Shaping a nanobody against 4-hydroxybenzoyl-CoA thioesterase

Our starting design is a nanobody set against 4-hydroxybenzoyl-CoA thioesterase from Pseudomonadota. All structures and effects here are computed, and none has experimental confirmation.

Target: MHVQWVGRVKKLAEVSVSAEVAFHDVDSLGIVWHGHYYKYFELARTALYRSRGFDIQDMHDMGYIFPVIESQCRYVQPLKYGQTFTVSARFKAWDRYIHVAYTITDVKTKQRCAYGYTKQAACLPDATMLLEIPESVIHALQS

Starting binder: EVQLVESGGGLVQAGGSLRLSCVASGITVSGRSMAWYRQPPGNERDWVATIYGTEPIYADSVKGRFTVSRDNAKNTLYLQMNSLEPEDTATYYCWDYKAKIWGQGTLVTVSS

Folding the sequences together gives this model.
């Protein structure tokens, strides 16, 4: 019998990291190229997973891989060279996918610059996609 | 048998400092992913900090005030708590992610 965890994650599963816009991230318009925002999300996601005591390699050791199957970023205010920002990551759900939400915030102004999400499916090493996240993974995330 | 034993809690005035210890047996703390949690009176356990391998990660509420470290020779995980506030009052627990085991907890009371 499954216990499904519908749509909610405890507050303590949110993590933030800080970073500064590098020159090589800026495009010819003088702002961060939109694709680099997914790199920024990943910084926070890695910290979020590690705050639960494991990372992608630990998931692989459990017998699973977790490809991203959907991602979205909405751009509110552009990031510029030298700007310092925080990226927060929090779990939203882990029933069918590991759903992580992100917010990028300017350190000085505290204004939201971007937000978005990723969804990762659980797969066996042969790439067979599972219908839901394995309970062993859910228990590790809930720790 | 894996055991974690927390100590170092007590009564301290706001602005003060304490260092908590978590002595492990049955495991070697070196390189392990371990954490500190706290349970305020009448509330659920809240995550405080994790050390993932050698990398510490902190809850936003304790960043800059708390530091996780370990002494491999003593097989001990530490939580250094500075600039304590009454909101830090809780029973503090040590957790090992692999063994999925808690210690018994150590009470920290911060008076105003």
């Amino acid at each position: 019998m499954h216990v499904q965890w519908v749509g909610r994650v405890k507050k303590l599963a949110e993590v933030s990291v800080s970073a500064e816009v590098a020159f090589h991230d800026v495009d010819s318009l003088g702002i961060v190229w939109h694709g680099h925002y997914y790199k920024y999300f990943e910084l926070a996601r890695t910290a979020l997973y590690r705050s639960r005591g494991f990372d992608i390699q630990d998931m692989h050791d459990m017998g699973y891989i977790f490809p991203v199957i959907e991602s979205q970023c909405r751009y509110v205010q552009p990031l510029k060279y030298g700007q310092t920002f925080t990226v927060s990551a929090r779990f939203k759900a882990w029933d069918r996918y590991i759903h992580v939400a992100y917010t990028i915030t300017d350190v000085k102004t505290k204004q939201r610059c971007a937000y978005g999400y990723t969804k990762q499916a659980a797969c066996l090493p042969d790439a067979t996609m599972l219908l839901e996240i394995p309970e062993s993974v859910i228990h590790a995330l809930q720790s | 048998e894996v055991q974690l034993v927390e100590s170092g809690g007590g009564l301290v005035q706001a602005g003060g400092s304490l260092r908590l210890s978590c002595v492990a047996s049955g495991i070697t703390v070196s390189g392990r992913s371990m954490a500190w949690y706290r349970q305020p009176p009448g509330n659920e356990r809240d995550w405080v900090a994790t050390i993932y391998g050698t990398e510490p990660i902190y809850a936003d509420s304790v960043k800059g005030r708390f530091t996780v470290s370990r002494d491999n020779a003593k097989n001990t995980l530490y939580l250094q708590m500075n600039s304590l506030e009454p909101e830090d009052t809780a029973t503090y627990y040590c957790w090992d992610y692999k063994a999925k085991i808690w210690g018994q907890g150590t009470l920290v009371t911060v008076s105003s």

Numbering runs sequentially along each chain, not by an antibody scheme. The binder's CDR2 residues Thr50, Tyr52, Glu55 and Ile57 lie along the target's Arg50 to Asp58, a stretch of helix and loop. Ser33 in CDR1 and Tyr97 in CDR3 both touch target Gly53, while the framework reaches target Val15, Ser16, Ser51, Arg52 and Ser143. Each round mutates the parent sequence, the best binder so far.

If Ser33Trp, Ile57Lys and Trp95Tyr are introduced, the predicted verdict is impairment. In the parent, Ser33 rests on target Gly53, Ile57 lies against target Arg50 and Ser51, and Trp95 in CDR3 grazes target Ser143. The variant has no reliable placement, and we cannot single out one cause.

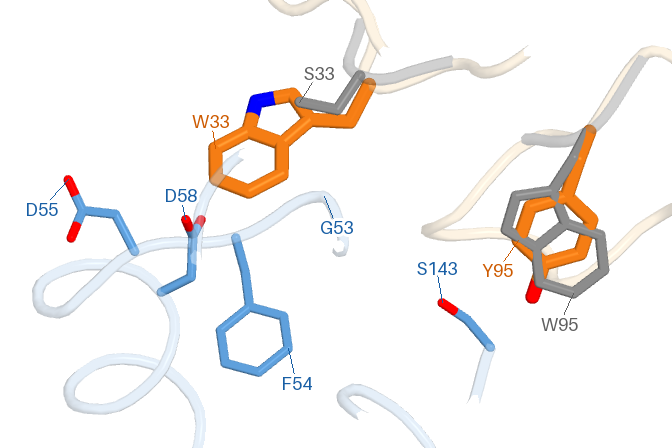
Ser33Trp and Trp95Tyr overlaid on the parent pose near target Gly53 and Ser143, with old side chains gray, new ones orange and target residues blue. Each close-up shows one of several predicted models, with close polar atoms joined by dashes; only those that persist from model to model count as bonds in the text.

Swap in Tyr52Ala and we get a weaker predicted binder. The tyrosine covers target Arg50, Gly53, Phe54 and Asp55 and hydrogen-bonds to target Asp58. A methyl group offers neither that surface nor a hydroxyl, which probably explains why no dependable pose emerges.

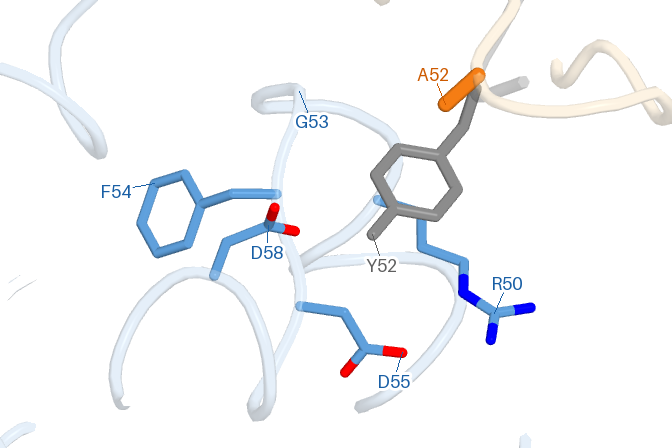
Tyr52Ala overlaid on the parent pose beside target Arg50, Gly53 and Asp58.

If Gly31Ser is applied, predicted binding goes down. This CDR1 glycine has no steady contact with the target, yet the variant's placement becomes uncertain. The contacts offer no explanation.

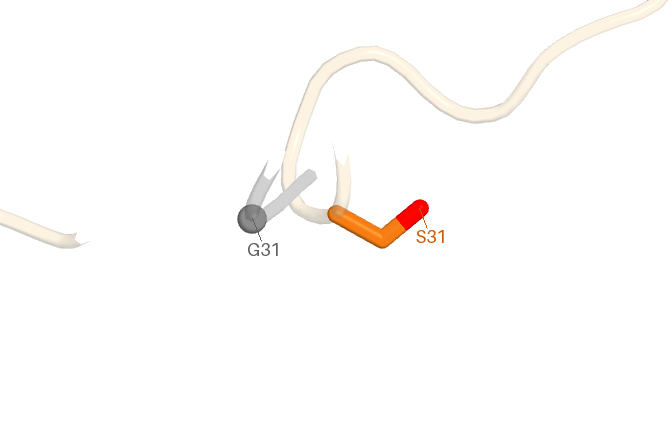
Gly31Ser overlaid on the parent pose, with no target residue close enough to draw.

With Glu55Asp, the binder is expected to bind about as tightly. The pose shifts, and the shorter acid still forms the salt bridge to target Arg50, so either length seems to serve here. The parent stays unchanged.

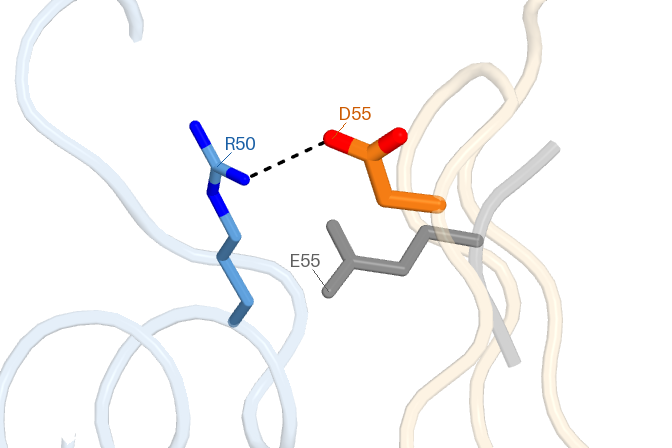
Glu55Asp beside target Arg50.

Once Ile57Arg is made, the modelled grip is looser than the parent's. Isoleucine lies against target Arg50 and Ser51, whereas the arginine variant finds no convincing pose. Losing a compact hydrophobic side chain may be the problem, perhaps compounded by placing one positive charge beside another.

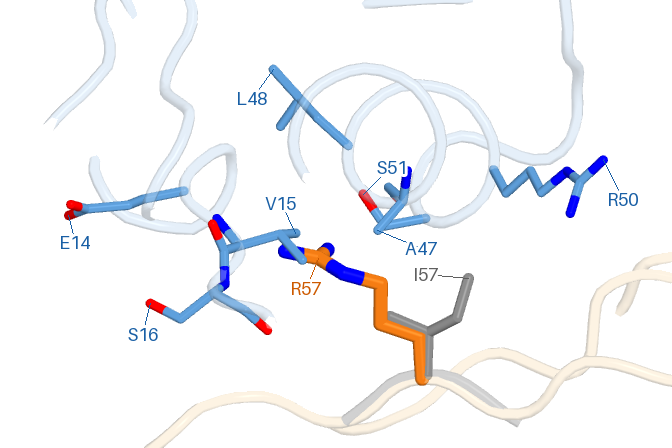
Ile57Arg overlaid on the parent pose near target Ala47, Arg50 and Ser51.

Tested together, Gly31Ser, Glu55Asp and Tyr97Phe come out far ahead of the parent in the prediction. Tyr97 hydrogen-bonds to the backbone of target Ser51 and touches target Arg52, Gly53 and Ser143; phenylalanine keeps only Arg52 and Gly53. Ser31 makes no steady contact, and the binder's Asp55 only brushes target Arg50. Elsewhere, binder Lys63 gains a hydrogen bond to target Ser16, and Tyr52 loses touch with target Phe54.

Neither of the first two mutations helped alone, which points toward Phe97, but this round cannot separate them. All three enter the parent sequence.

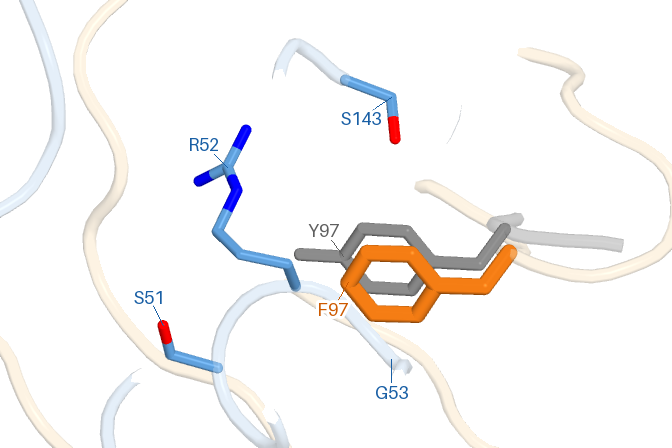
Tyr97Phe beside target Ser51, Arg52, Gly53 and Ser143.

If Thr54Asp is introduced, the computed verdict is improvement, and the mutation is carried forward. Neither residue at this CDR2 position holds a steady target contact. The pose shifts, so the effect may be indirect, through loop shape or charge.

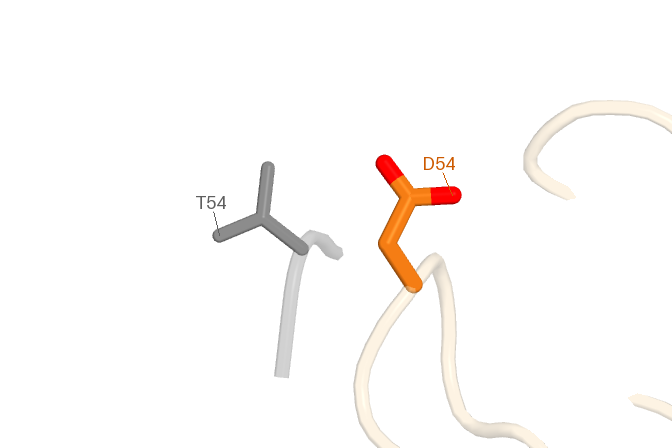
Thr54Asp, with no target residue near enough to show.

Swap in Thr50Arg, Ile57Ser and Ile101Thr and the predicted binder ends up much weaker, with no trustworthy pose. Thr50 sits against target Ser51 and hydrogen-bonds to its backbone, Ile57 covers target Arg50 and Ser51, and Ile101 in CDR3 has no steady contact. Arginine may crowd the spot and serine leave a gap, though their shares are unknown.

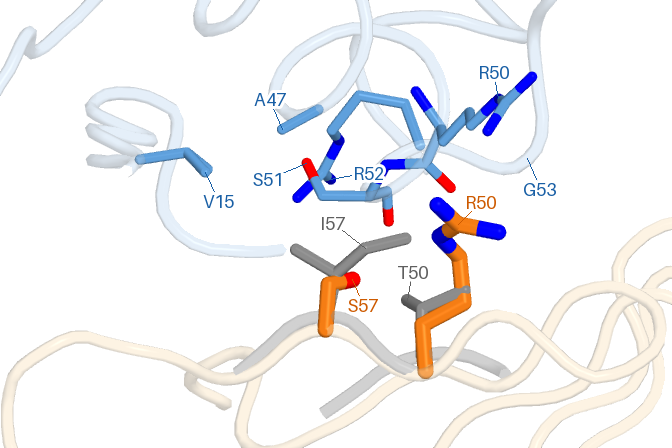
Thr50Arg and Ile57Ser overlaid on the parent pose around target Arg50 and Ser51.

If Ile57Glu, Phe97Tyr and Ile101Ser are applied, predicted binding falls sharply and the placement is unresolved. Two hydrophobic contacts turn more polar at once: Ile57 against target Arg50 and Ser51, and Phe97 against target Arg52, Gly53 and, in this parent, Ser143. Either could matter, and we cannot exclude position 101.

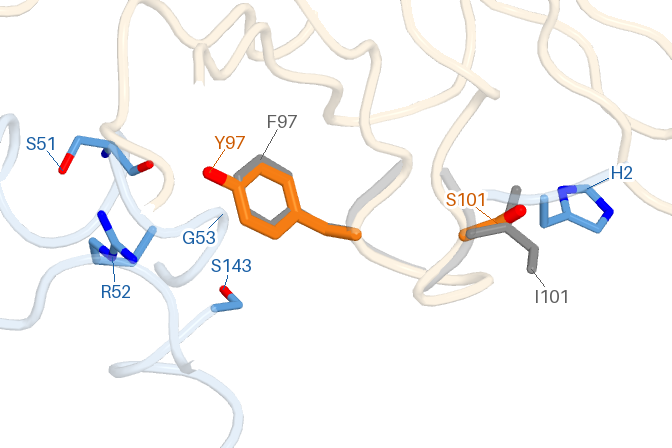
Phe97Tyr and Ile101Ser overlaid on the parent pose, with target His2, Arg52, Gly53 and Ser143.

With Phe97Tyr alone, the binder is expected to bind far less tightly. One added hydroxyl on the ring facing target Arg52 and Gly53 is enough to lose a reliable pose. Tyrosine made a hydrogen bond in the starting design, but in this parent its hydroxyl may cost more to accommodate than it returns.

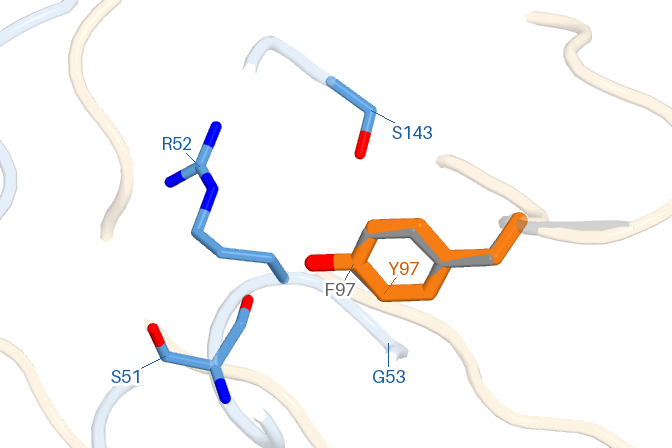
Phe97Tyr overlaid on the parent pose near target Ser51, Arg52 and Gly53.

Once Asp55Glu, Ile57Leu and Phe97Leu are made, the modelled grip is much looser. The contacts look much the same: both acids form a salt bridge with target Arg50, Leu57 keeps Arg50 and Ser51 and adds target Ala47, and Leu97 keeps Arg52 and Gly53 but loses Ser143. Altered branching or the missing flat ring might spoil the fit. Notice that touching the same residues does not guarantee the same result.

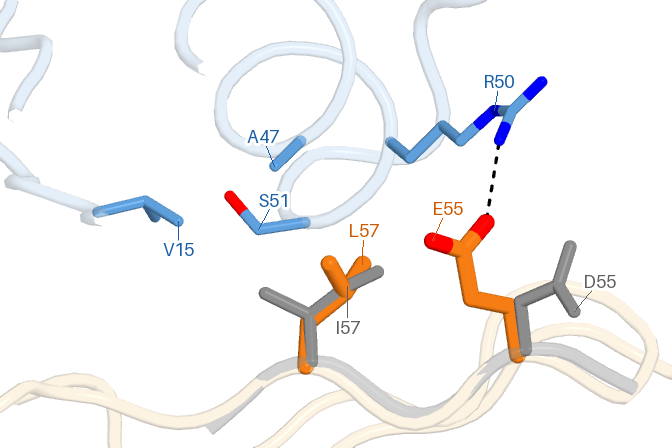
Ile57Leu and Asp55Glu beside target Ala47, Arg50 and Ser51.

Tested alone, Ile57Glu is predicted to come out far behind the parent. An acid might seem a natural partner for target Arg50, yet the variant has no settled pose. With both charges now tried, we infer that this position needs nonpolar contact with target Arg50 and Ser51.

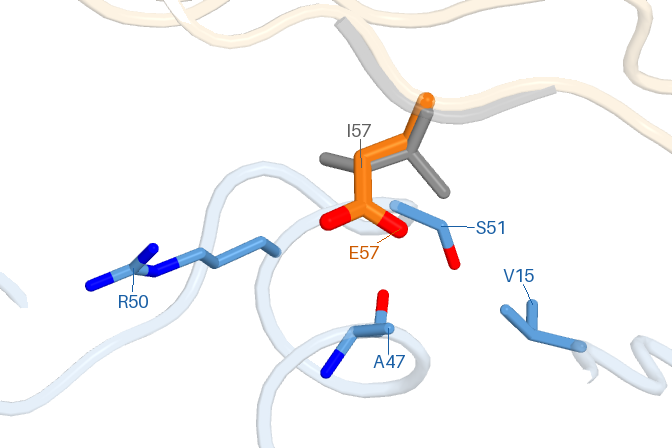
Ile57Glu overlaid on the parent pose near target Val15, Arg50 and Ser51.

If Ile57Gln is introduced, the predicted verdict is severe impairment, again without a dependable pose. Glutamine is neutral, so charge alone cannot explain the pattern. Like arginine and glutamate, it puts a flexible, polar-tipped chain where branched isoleucine meets the target helix.

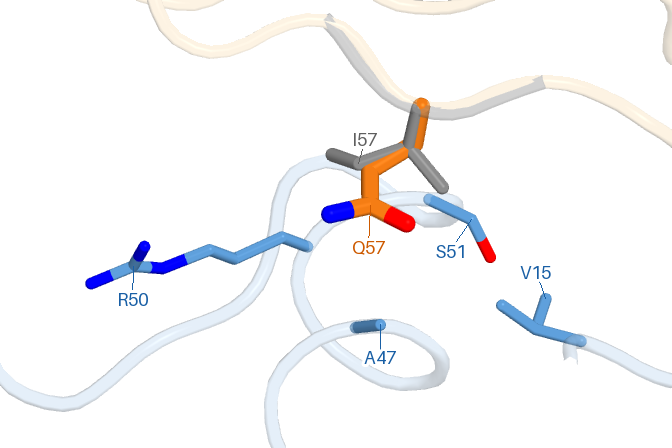
Ile57Gln overlaid on the parent pose near target Ala47, Arg50 and Ser51.

Swap in Thr50Asn, Ile57Leu and Phe97Trp and we have a much weaker predicted binder whose placement is uncertain. Both residues flanking target Ser51 lose their beta branch, and the ring against target Arg52 and Gly53 grows. Any of these could disturb the fit.

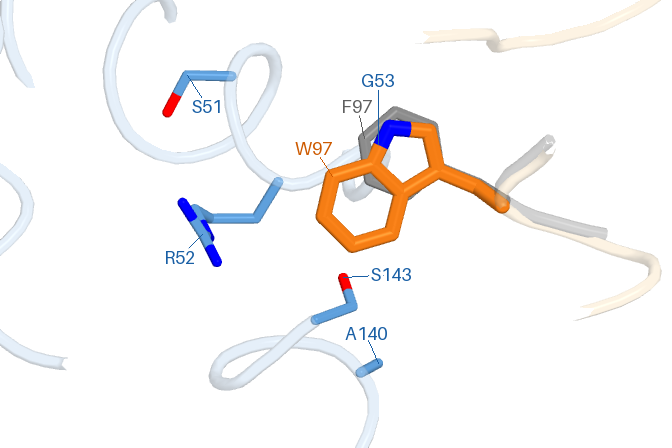
Phe97Trp overlaid on the parent pose near target Arg52, Gly53 and Ser143.

If Pro56Leu is applied, predicted binding goes up, and the mutation joins the parent sequence. Neither side chain makes steady contact with the target. Removing proline's backbone constraint may help CDR2 seat the neighboring Asp55 and Ile57, but the contacts do not show this.

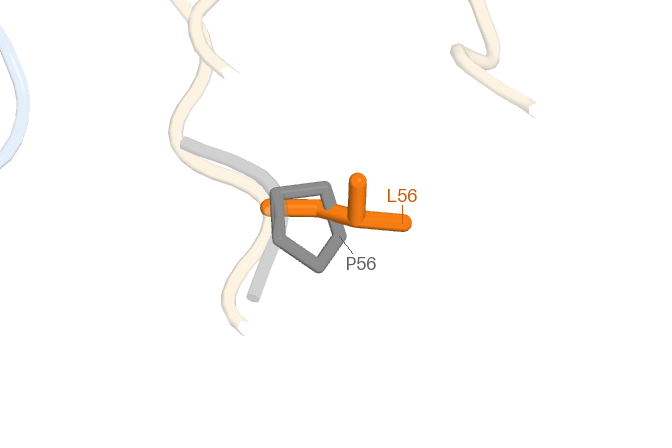
Pro56Leu, with no target residue within drawing range.

With Thr50Tyr, Tyr52Asn and Ile57Tyr, the binder is expected to bind far less tightly. It adopts a different pose, and these positions abandon target Arg50, Ser51 and Asp58. Tyr50 hydrogen-bonds to the backbone of target Met62, Asn52 bonds to target Ser136, and Tyr57 meets target Tyr64, Leu124 and Leu130. The new contacts apparently do not compensate for the old ones.

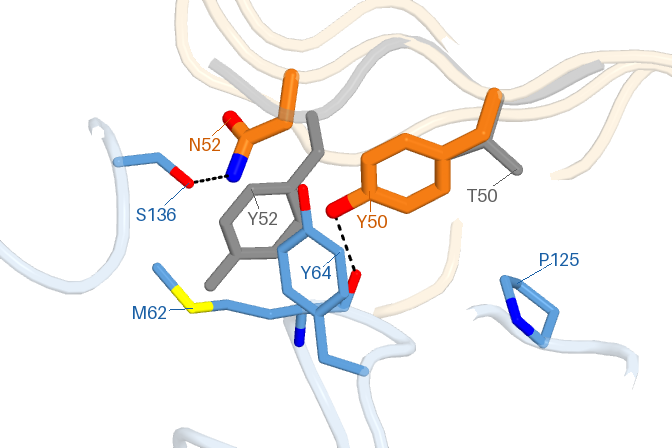
Tyr52Asn and Thr50Tyr near target Met62, Tyr64 and Ser136, with the parent laid onto the new pose.

Once Phe97Trp is made alone, the modelled grip is much looser than the parent's. Phenylalanine here touches target Arg52 and Gly53; tryptophan keeps both and adds Ser143, but the pose shifts. Like tyrosine, it is larger and carries a polar group, so the site probably prefers the smaller, plain ring.

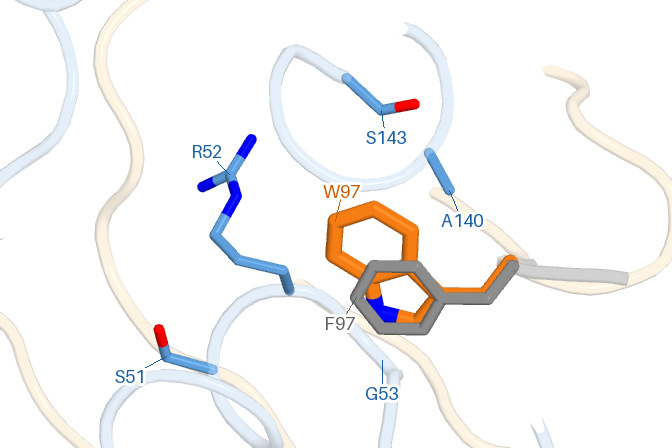
Phe97Trp beside target Arg52, Gly53, Ala140 and Ser143.

The best design overall carries Gly31Ser, Thr54Asp, Glu55Asp, Pro56Leu and Tyr97Phe. It has a confidently modelled interface and is predicted to bind far better than the start.

Final binder: EVQLVESGGGLVQAGGSLRLSCVASGITVSSRSMAWYRQPPGNERDWVATIYGDDLIYADSVKGRFTVSRDNAKNTLYLQMNSLEPEDTATYYCWDFKAKIWGQGTLVTVSS

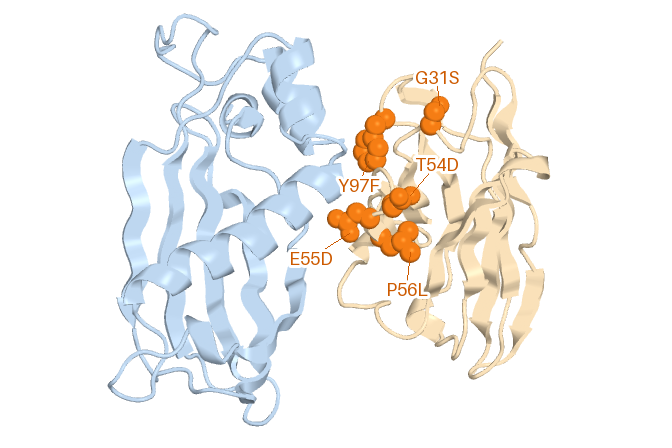
The final complex, with the target pale blue, the binder pale orange and the mutated side chains as orange spheres.

What does this target want? The predictions favor isoleucine at binder position 57 against target Arg50 and Ser51, tyrosine at 52 to cover Gly53 and bond to Asp58, and phenylalanine at 97 against Arg52 and Gly53. They retain an acid at 55 for the salt bridge to target Arg50, and threonine at 50 for the backbone of target Ser51, although that threonine is never changed alone. Away from direct contact, they favor the binder's Asp54 and Leu56.

Binder Tyr37, Trp47, Asp60, Lys63 and Trp95 complete the modelled interface, holding target Val15, Ser16, Ser51, Arg52 and Ser143, but none is tested individually. The predictions argue against charged or polar residues at 57, against stripping the ring from 52, and against tyrosine or tryptophan at 97.